Our target is the bacterial metallo-beta-lactamase domain-containing protein 1, or possibly one domain of it: MLLNVLIQGSGFPRLRSTVTLLQSQKRNILVDSGLSDDAGRLVLALKERGLTPDDVDVVVATHLHYDHCGNHLLFRNARYIVGAKDFIENARFIEAYHQDATPGKTATSDLLREHYQTVKDFYVRSIVREVSRNIEFYNRVLERDARFVPIEGSHWLTEEVEVLPTPGHTHGHISIVAHGARTDSEEAPRKILIAGDALFTRKTLLEDAERELQLAQDTALYSHTRRKLLSEYRHIIPGHDGLVEAP

Our starting binder is this nanobody: QVQLVESGGGLVQAGGSLRLSCAASRRSLSDYDVAWFRQAPGKEREFVAKISKIDGSTTYGDSVKGRFTISRDNAEYLVYLQMDSLKPEDTAVYYCAAVHFNFGDNGESEFSYWGQGTQVTVSS

Predicted structure:
């Protein structure tokens, strides 16, 4: 199977999720869809692979934070894989978001801080802006649009692509394991973990993860998930970084 | 590679019942979306029923809806097709098919693994 990073993400201060293309058993599978502002970059990266957005069969959301699902709606022919707990929790969040007359001020600020685990007003305002920009997508989460496939537990999408529960950053967080993946730079097949925000950056993979721990919905579960992933996987794409080799 | 084996085919009188079974050789069928297809002599292969591994939801072809039931056994090793109120038009070779994830289409190209088939003959 083929694996290509279409958009290499970045950590703080300019958060951008990594977007990865998997080509397995004649299926085009995208892992996350990045920031809404990156739509043009994403289209160009697909075109360099001979693909259009309409050729994407599946978009996996590692979780439903705004920077991971900004371009899901670009993929009109795709099914959307998401962790069932995150699907439920985001529907509740968006329902509450709509009931607040002044998003980012009182009740919505507390809900956003709880949902995104942030205490800084600058981040709350940025989150409100980005959720509002992508509100059509979040409304489809609330409406339980038929394109969503909420899952629990481990599942295979192909013989080579495995969905793995990796809770902690969010309660329903999922990662992808690509078995026998080849990249442009390495023909030898490898097992590659596409971690999402279970492993945020190469810094948190190699060094102290204290900041990223503070962003987790469940800090104990985040730490447990992180230890397990680092014990089992050598080739990792963190949620906000490129492909790295674990120590 | 999963290998599928159908069983339970045979000769039955019109109005009768038959239960087909599908088994896998390497993994339980709990890891798979499973479908039944059939092919009558001189006809194209036709979708009969499918069952989702995600939520157990079922889909039926129009010609069998209300008469056939797809199910999994409690241990999820087997998939059944219960065929009731059988008609001569149900005479066909019945195939079990599987895929890790069905993307919603009922077409045979959606399924990666196929059994050899079992003959069902419904006499008038």
């Amino acid at each position: 199977m083929l694996l290509n990073v279409l958009i290499q993400g970045s950590g703080f201060p300019r958060l951008r999720s990594t977007v990865t293309l998997l080509q397995s058993q004649k299926r085009n599978i995208l892992v996350d869809s990045g920031l809404s502002d990156d739509a043009g970059r994403l289209v160009l990266a697909l075109k360099e692979r001979g693909l259009t957005p309409d050729d994407v069969d599946v978009v996996v959301a590692t979780h439903l934070h705004y920077d991971h699902c900004g371009n899901h709606l670009l993929f009109r022919n795709a099914r959307y894989i998401v962790g069932a707990k995150d699907f439920i929790e985001n529907a509740r969040f968006i329902e509450a978001y709509h009931q607040d007359a002044t998003p980012g001020k009182t009740a919505t600020s507390d809900l956003l801080r709880e949902h995104y685990q942030t205490v800084k007003d600058f981040y709350v305002r940025s989150i409100v802006r980005e959720v509002s920009r992508n509100i059509e997508f979040y409304n489809r989460v609330l409406e339980r649009d038929a394109r969503f496939v909420p899952i629990e537990g481990s599942h295979w999408l192909t013989e080579e692509v495995e969905v793995l529960p990796t809770p902690g950053h969010t309660h329903g967080h999922i990662s992808i394991v690509a078995h026998g993946a080849r990249t442009d730079s390495e023909e030898a097949p490898r097992k590659i973990l596409i971690a999402g925000d279970a492993l945020f950056t190469r810094k948190t993979l190699l060094e102290d993860a204290e900041r990223e721990l503070q962003l987790a919905q469940d800090t104990a579960l985040y730490s447990h998930t992180r230890r397990k992933l680092l014990s089992e996987y050598r080739h990792i794409i963190p949620g906000h970084d490129g492909l790295v080799e674990a120590p | 590679q999963v290998q599928l084996v159908e069983s339970g085919g045979g000769l039955v009188q019109a109005g009768g019942s038959l239960r087909l079974s599908c088994a896998a050789s390497r993994r339980s069928l709990s890891d798979y979306d499973v479908a039944w297809f059939r092919q009558a002599p001189g006809k194209e292969r036709e979708f009969v029923a499918k069952i989702s591994k995600i939520d157990g939801s079922t889909t039926y072809g129009d010609s069998v809806k209300g008469r056939f039931t797809i199910s999994r056994d409690n241990a999820e090793y087997l998939v059944y097709l219960q065929m009731d109120s059988l008609k001569p038009e149900d005479t066909a070779v019945y195939y079990c098919a599987a895929v890790h994830f069905n993307f919603g289409d009922n077409g045979e190209s959606e399924f990666s693994y196929w059994g050899q088939g079992t003959q069902v003959t419904v006499s008038s």

We number each chain sequentially, without an antibody scheme. Every structure and binding effect here is computed, not measured.

The site lies mostly on strands. The target's V58, I81, V149 and L157 offer hydrophobic surface, with R27 and R79 nearby, and the stretch from H155 to E159 adds aromatic and polar groups. The binder meets it with K53 and I54 from CDR2, and H100, F101, F103, E110 and Y113 from CDR3. At each step we mutate the binder and compare the result with the working design, our best so far.

We begin in CDR3. With H100R and F101G, this binder is predicted to grip the target far worse. H100 lies against the target's W156, T158 and E159, hydrogen bonding to E159, while F101 covers I81, V149 and L157. The variant cannot be placed reliably. Removing a ring from hydrophobic surface is plausibly costly, but this step cannot separate the two mutations.

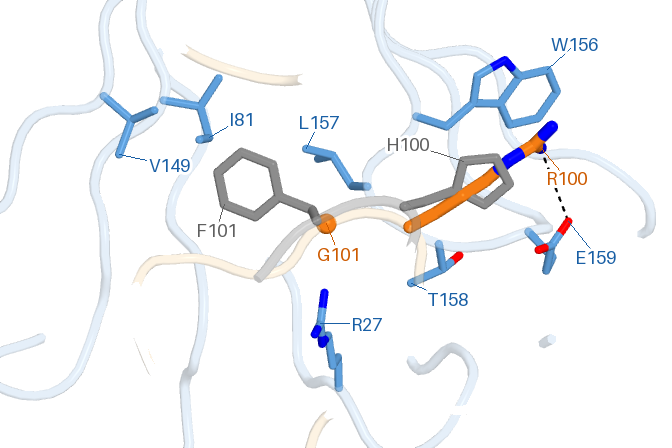
H100R and F101G beside target I81, V149 and W156 to E159, with old side chains gray, new ones orange and target residues blue. Each close-up shows one of several predicted models, with close polar atoms joined by dashes; the discussion ignores those that don't recur across predictions.

The K53R and E110D variant shows far poorer predicted binding. K53, in CDR2, touches the target's H155 and hydrogen bonds to the W156 backbone; E110, in CDR3, forms a salt bridge with target R27. Both mutations preserve charge, yet no convincing complex emerges, so reach and shape may matter too.

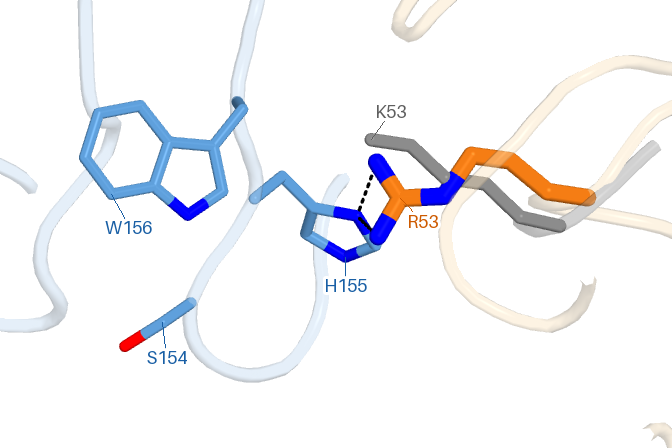
K53R beside target S154, H155 and W156.

Now take R27Y, in the binder's CDR1, together with H100R. Set against the working design, the predicted affinity comes out ahead. The binder's R27 only grazes target E159, and tyrosine there makes no lasting contact. R100 keeps the histidine's contacts with W156, T158 and E159, but now forms a salt bridge with E159. The binder's D31 also gains a hydrogen bond to target H155. Pairing opposite charges is an appealing explanation, though neither mutation is tested alone. We carry both forward.

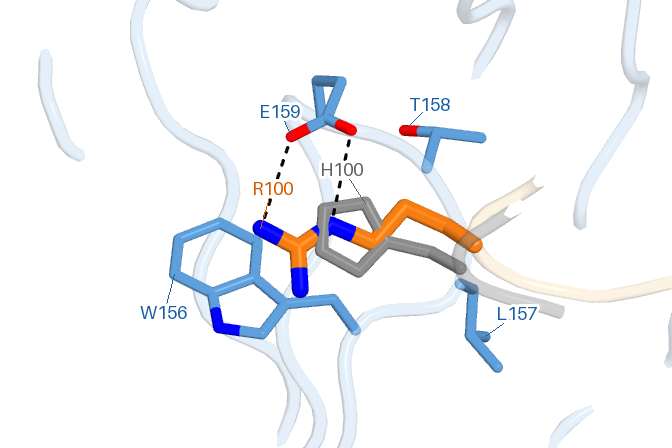
H100R beside target W156, L157, T158 and E159.

With D31M in CDR1 and K53L in CDR2, the binder is expected to hold the target far less well. D31 hydrogen bonds to the target's H155, and both D31 and K53 bond to the W156 backbone. Neither hydrophobic side chain can take over that job, which may be why the variant finds no dependable position.

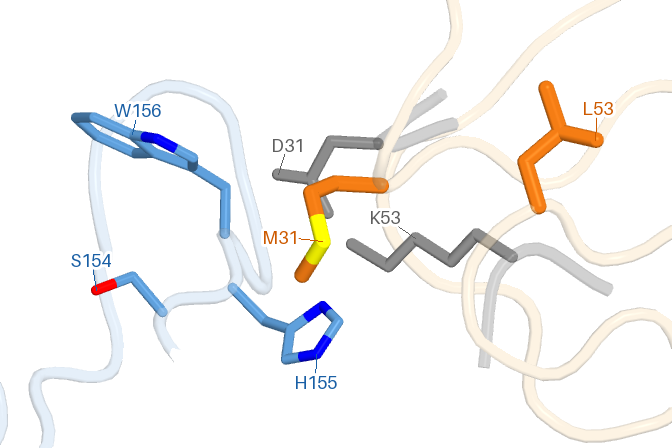
D31M and K53L, laid onto the earlier design's pose, beside target S154, H155 and W156.

The K53I variant shows poorer binding in the prediction. Isoleucine rests against target H155, but the lysine's hydrogen bond to the W156 backbone is gone, as is the bond from binder D31 to H155. Nonpolar contact seems a poor trade for those bonds.

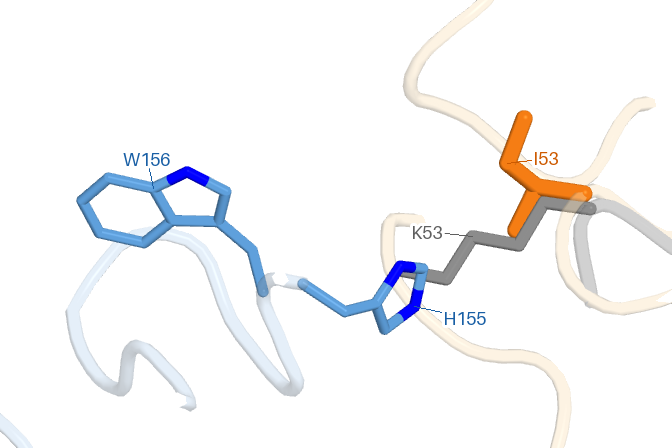
K53I beside target H155 and W156.

For F103W with Y113R, both in CDR3, the computed affinity comes out behind. F103 touches the target's R27 and V58, and tryptophan extends that to R79, I81 and L157. R113 replaces the tyrosine's packing and hydrogen bond at E159 with a salt bridge. Meanwhile, binder F101 loses touch with target V149. The larger ring may crowd F101, though either mutation could be responsible.

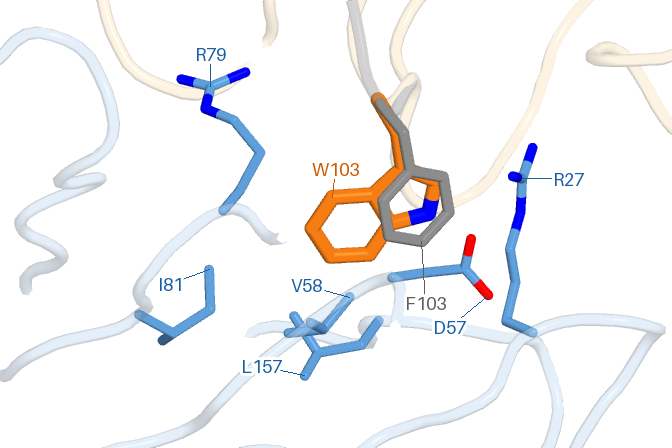
F103W beside target R27, D57, V58, R79, I81 and L157.

With D31K, the binder is predicted to grip the target worse. The aspartate's hydrogen bonds to target H155 and the W156 backbone disappear, and lysine settles on no partner. A short hydrogen-bond acceptor apparently suits this spot better than a long, positive donor.

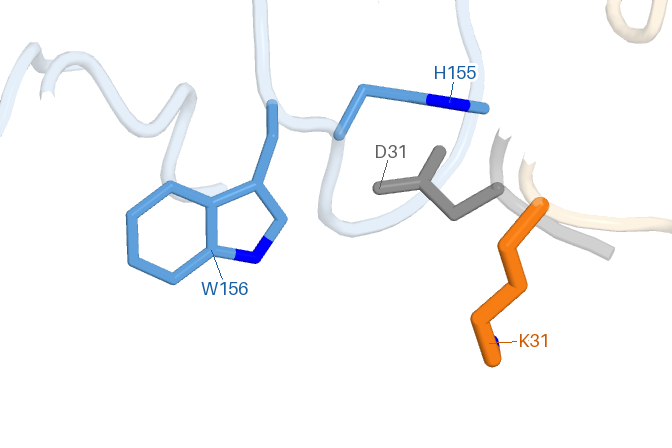
D31K beside target H155 and W156.

The F101W variant shows poorer modelled binding. Tryptophan meets the same target residues as phenylalanine: I81, V149 and L157. The contacts don't explain the drop, although the bulkier ring may fit less comfortably.

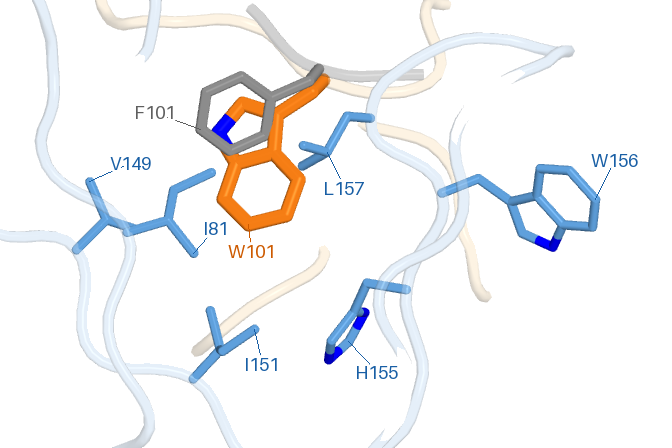
F101W beside target I81, V149, I151, H155, W156 and L157.

Back in CDR1, the predicted affinity of D31I comes out far behind. Like lysine, isoleucine gives up the hydrogen bonds to target H155 and W156 and makes no stable contact in return. That supports a need for the aspartate's bonds, without telling us why isoleucine costs more.

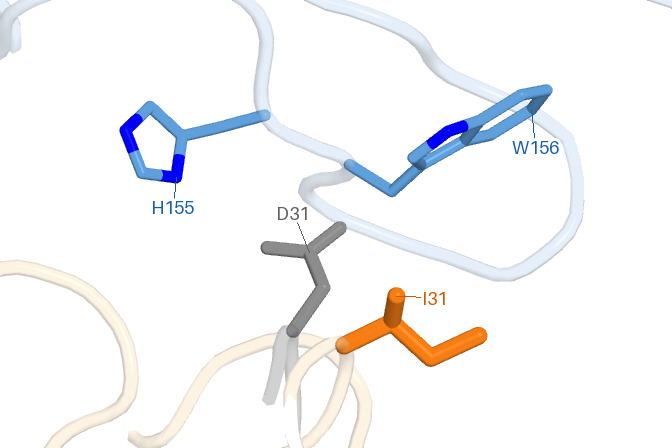
D31I beside target H155 and W156.

With Y32R in CDR1 and G104S in CDR3, the computed grip is far weaker. Y32 hydrogen bonds to target E159, while G104 only brushes target R79. Arginine might seem a natural partner for glutamate, but the variant has no trustworthy placement. Losing the tyrosine, or the glycine's backbone freedom, could account for that.

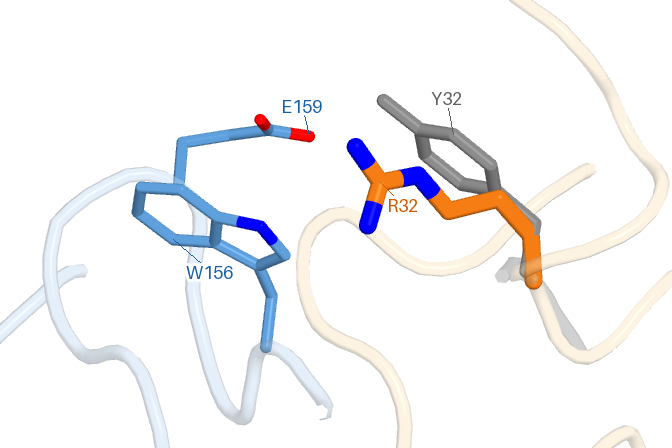
Y32R, laid onto the earlier design's pose, beside target W156 and E159.

The F103L variant shows better predicted binding. Leucine keeps the contact with target R27, exchanges V58 for D57, and hydrogen bonds through its backbone to R79. Binder F101 now reaches target V58 and R79 as well, and its backbone bonds to target R27. The smaller side chain probably lets CDR3 settle closer. F103L joins the working design.

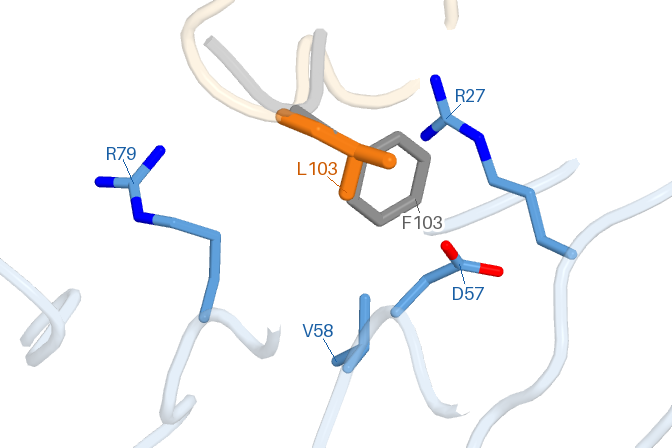
F103L beside target R27, D57, V58 and R79.

For L103E with G104D, the expected affinity falls far behind. L103 sits against target R27 and D57, and G104 skims R79. Acids might pair with those arginines, yet we get no credible binding arrangement. Repulsion from target D57, loss of leucine packing or loss of the flexible glycine could each contribute.

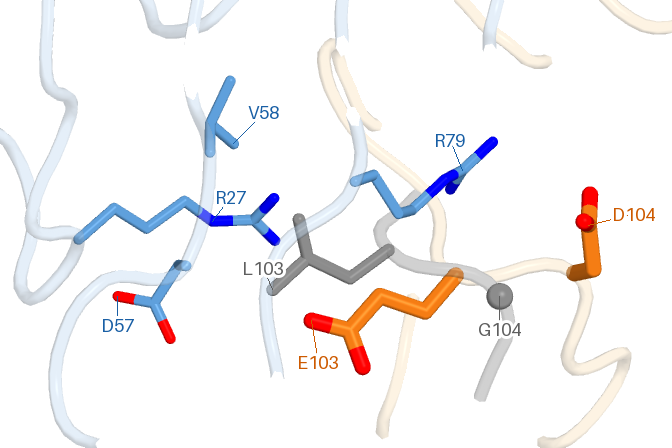
L103E and G104D beside target R27, D57, V58 and R79.

With Y32N, this binder is predicted to hold on less well. Tyrosine both leans against target E159 and hydrogen bonds to it; the shorter asparagine makes no persistent contact. Binder D31 also loses its bonds to H155 and the W156 backbone, suggesting that the ring helps position its neighbour.

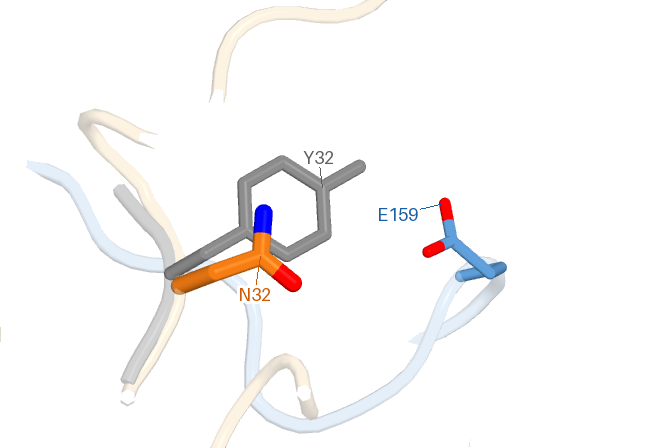
Y32N beside target E159.

The K53R and R100M variant shows far poorer computed binding, with no reliable docking position. Methionine cannot reproduce R100's salt bridge to target E159, and arginine may disturb K53's bond to the W156 backbone. Both variants containing K53R fare badly, but each carries another mutation, so we can only suspect it.

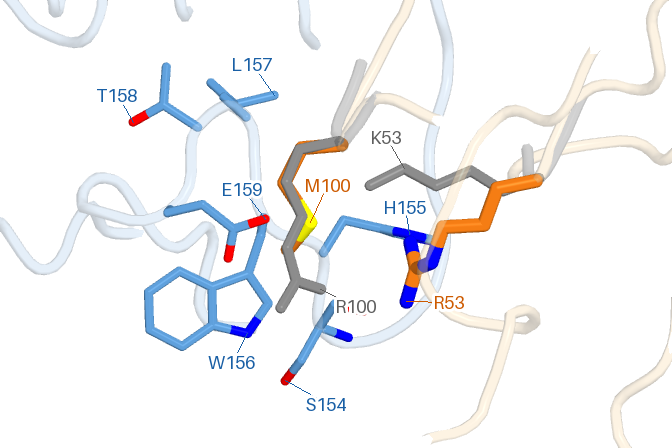
R100M and K53R, laid onto the earlier design's pose, beside target S154 to E159.

With G104N and Y113V in CDR3, predicted affinity comes out behind the working design. N104 makes fuller contact with target R79 than glycine does, but binder L103 loses its backbone bond to that arginine. V113 retains neither the tyrosine's hydrogen bond nor its packing at target E159. Either loss could outweigh the new contact.

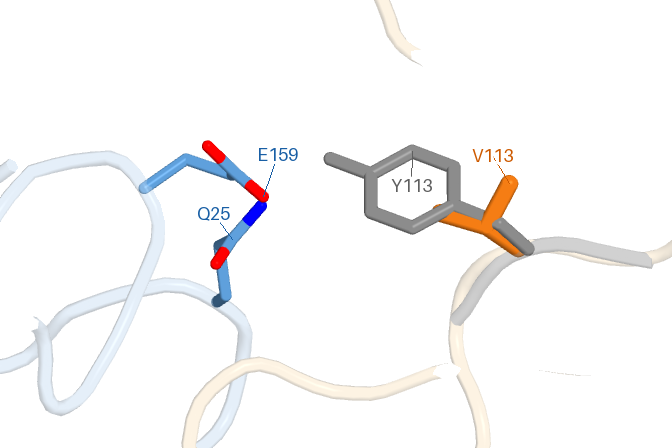
Y113V beside target Q25 and E159.

The best design overall carries R27Y, H100R and F103L. It has a confidently modelled interface and is predicted to bind far better than our starting nanobody.

Here is its sequence: QVQLVESGGGLVQAGGSLRLSCAASRYSLSDYDVAWFRQAPGKEREFVAKISKIDGSTTYGDSVKGRFTISRDNAEYLVYLQMDSLKPEDTAVYYCAAVRFNLGDNGESEFSYWGQGTQVTVSS

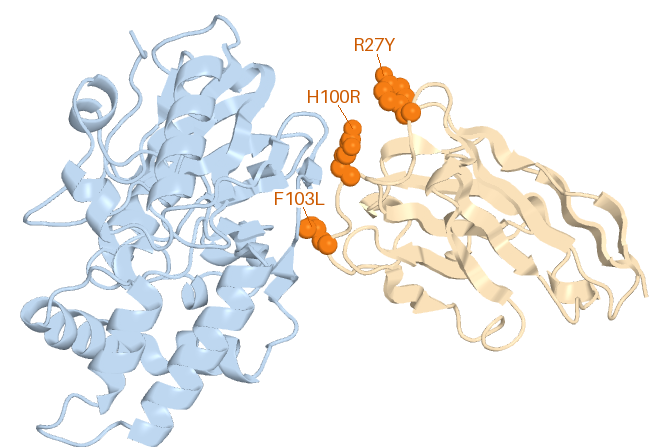
The whole final complex, with the target pale blue, the binder pale orange and the side chains that differ from the start as orange spheres.

So what does this target want? On its hydrophobic surface, the predictions favor moderate bulk in CDR3: phenylalanine at 101, covering the target's V58, I81, V149 and L157, and leucine at 103. With that pair, the loop's backbone bonds to target R27 and R79. The binder's E110 also pairs with target R27, and its I54, never varied, covers V149, I151 and H155.

Along the target's H155 to E159 stretch, the predictions favor specific polar partners: aspartate at binder position 31 and lysine at 53 for the W156 backbone, with the aspartate also bonding to H155. Around target E159, the favored design has arginine at 100 and tyrosines at 32 and 113, though the evidence for 100 and 113 comes only from paired mutations.

The predictions argue against hydrophobic replacements at binder positions 31 and 53, lysine at 31, asparagine at 32 and tryptophan at 101. Glycine at 104 seems worth keeping, although it is never changed alone. And an extra contact or an apparently matching charge is a poor bargain if it displaces the hydrogen bonds and packing already in place.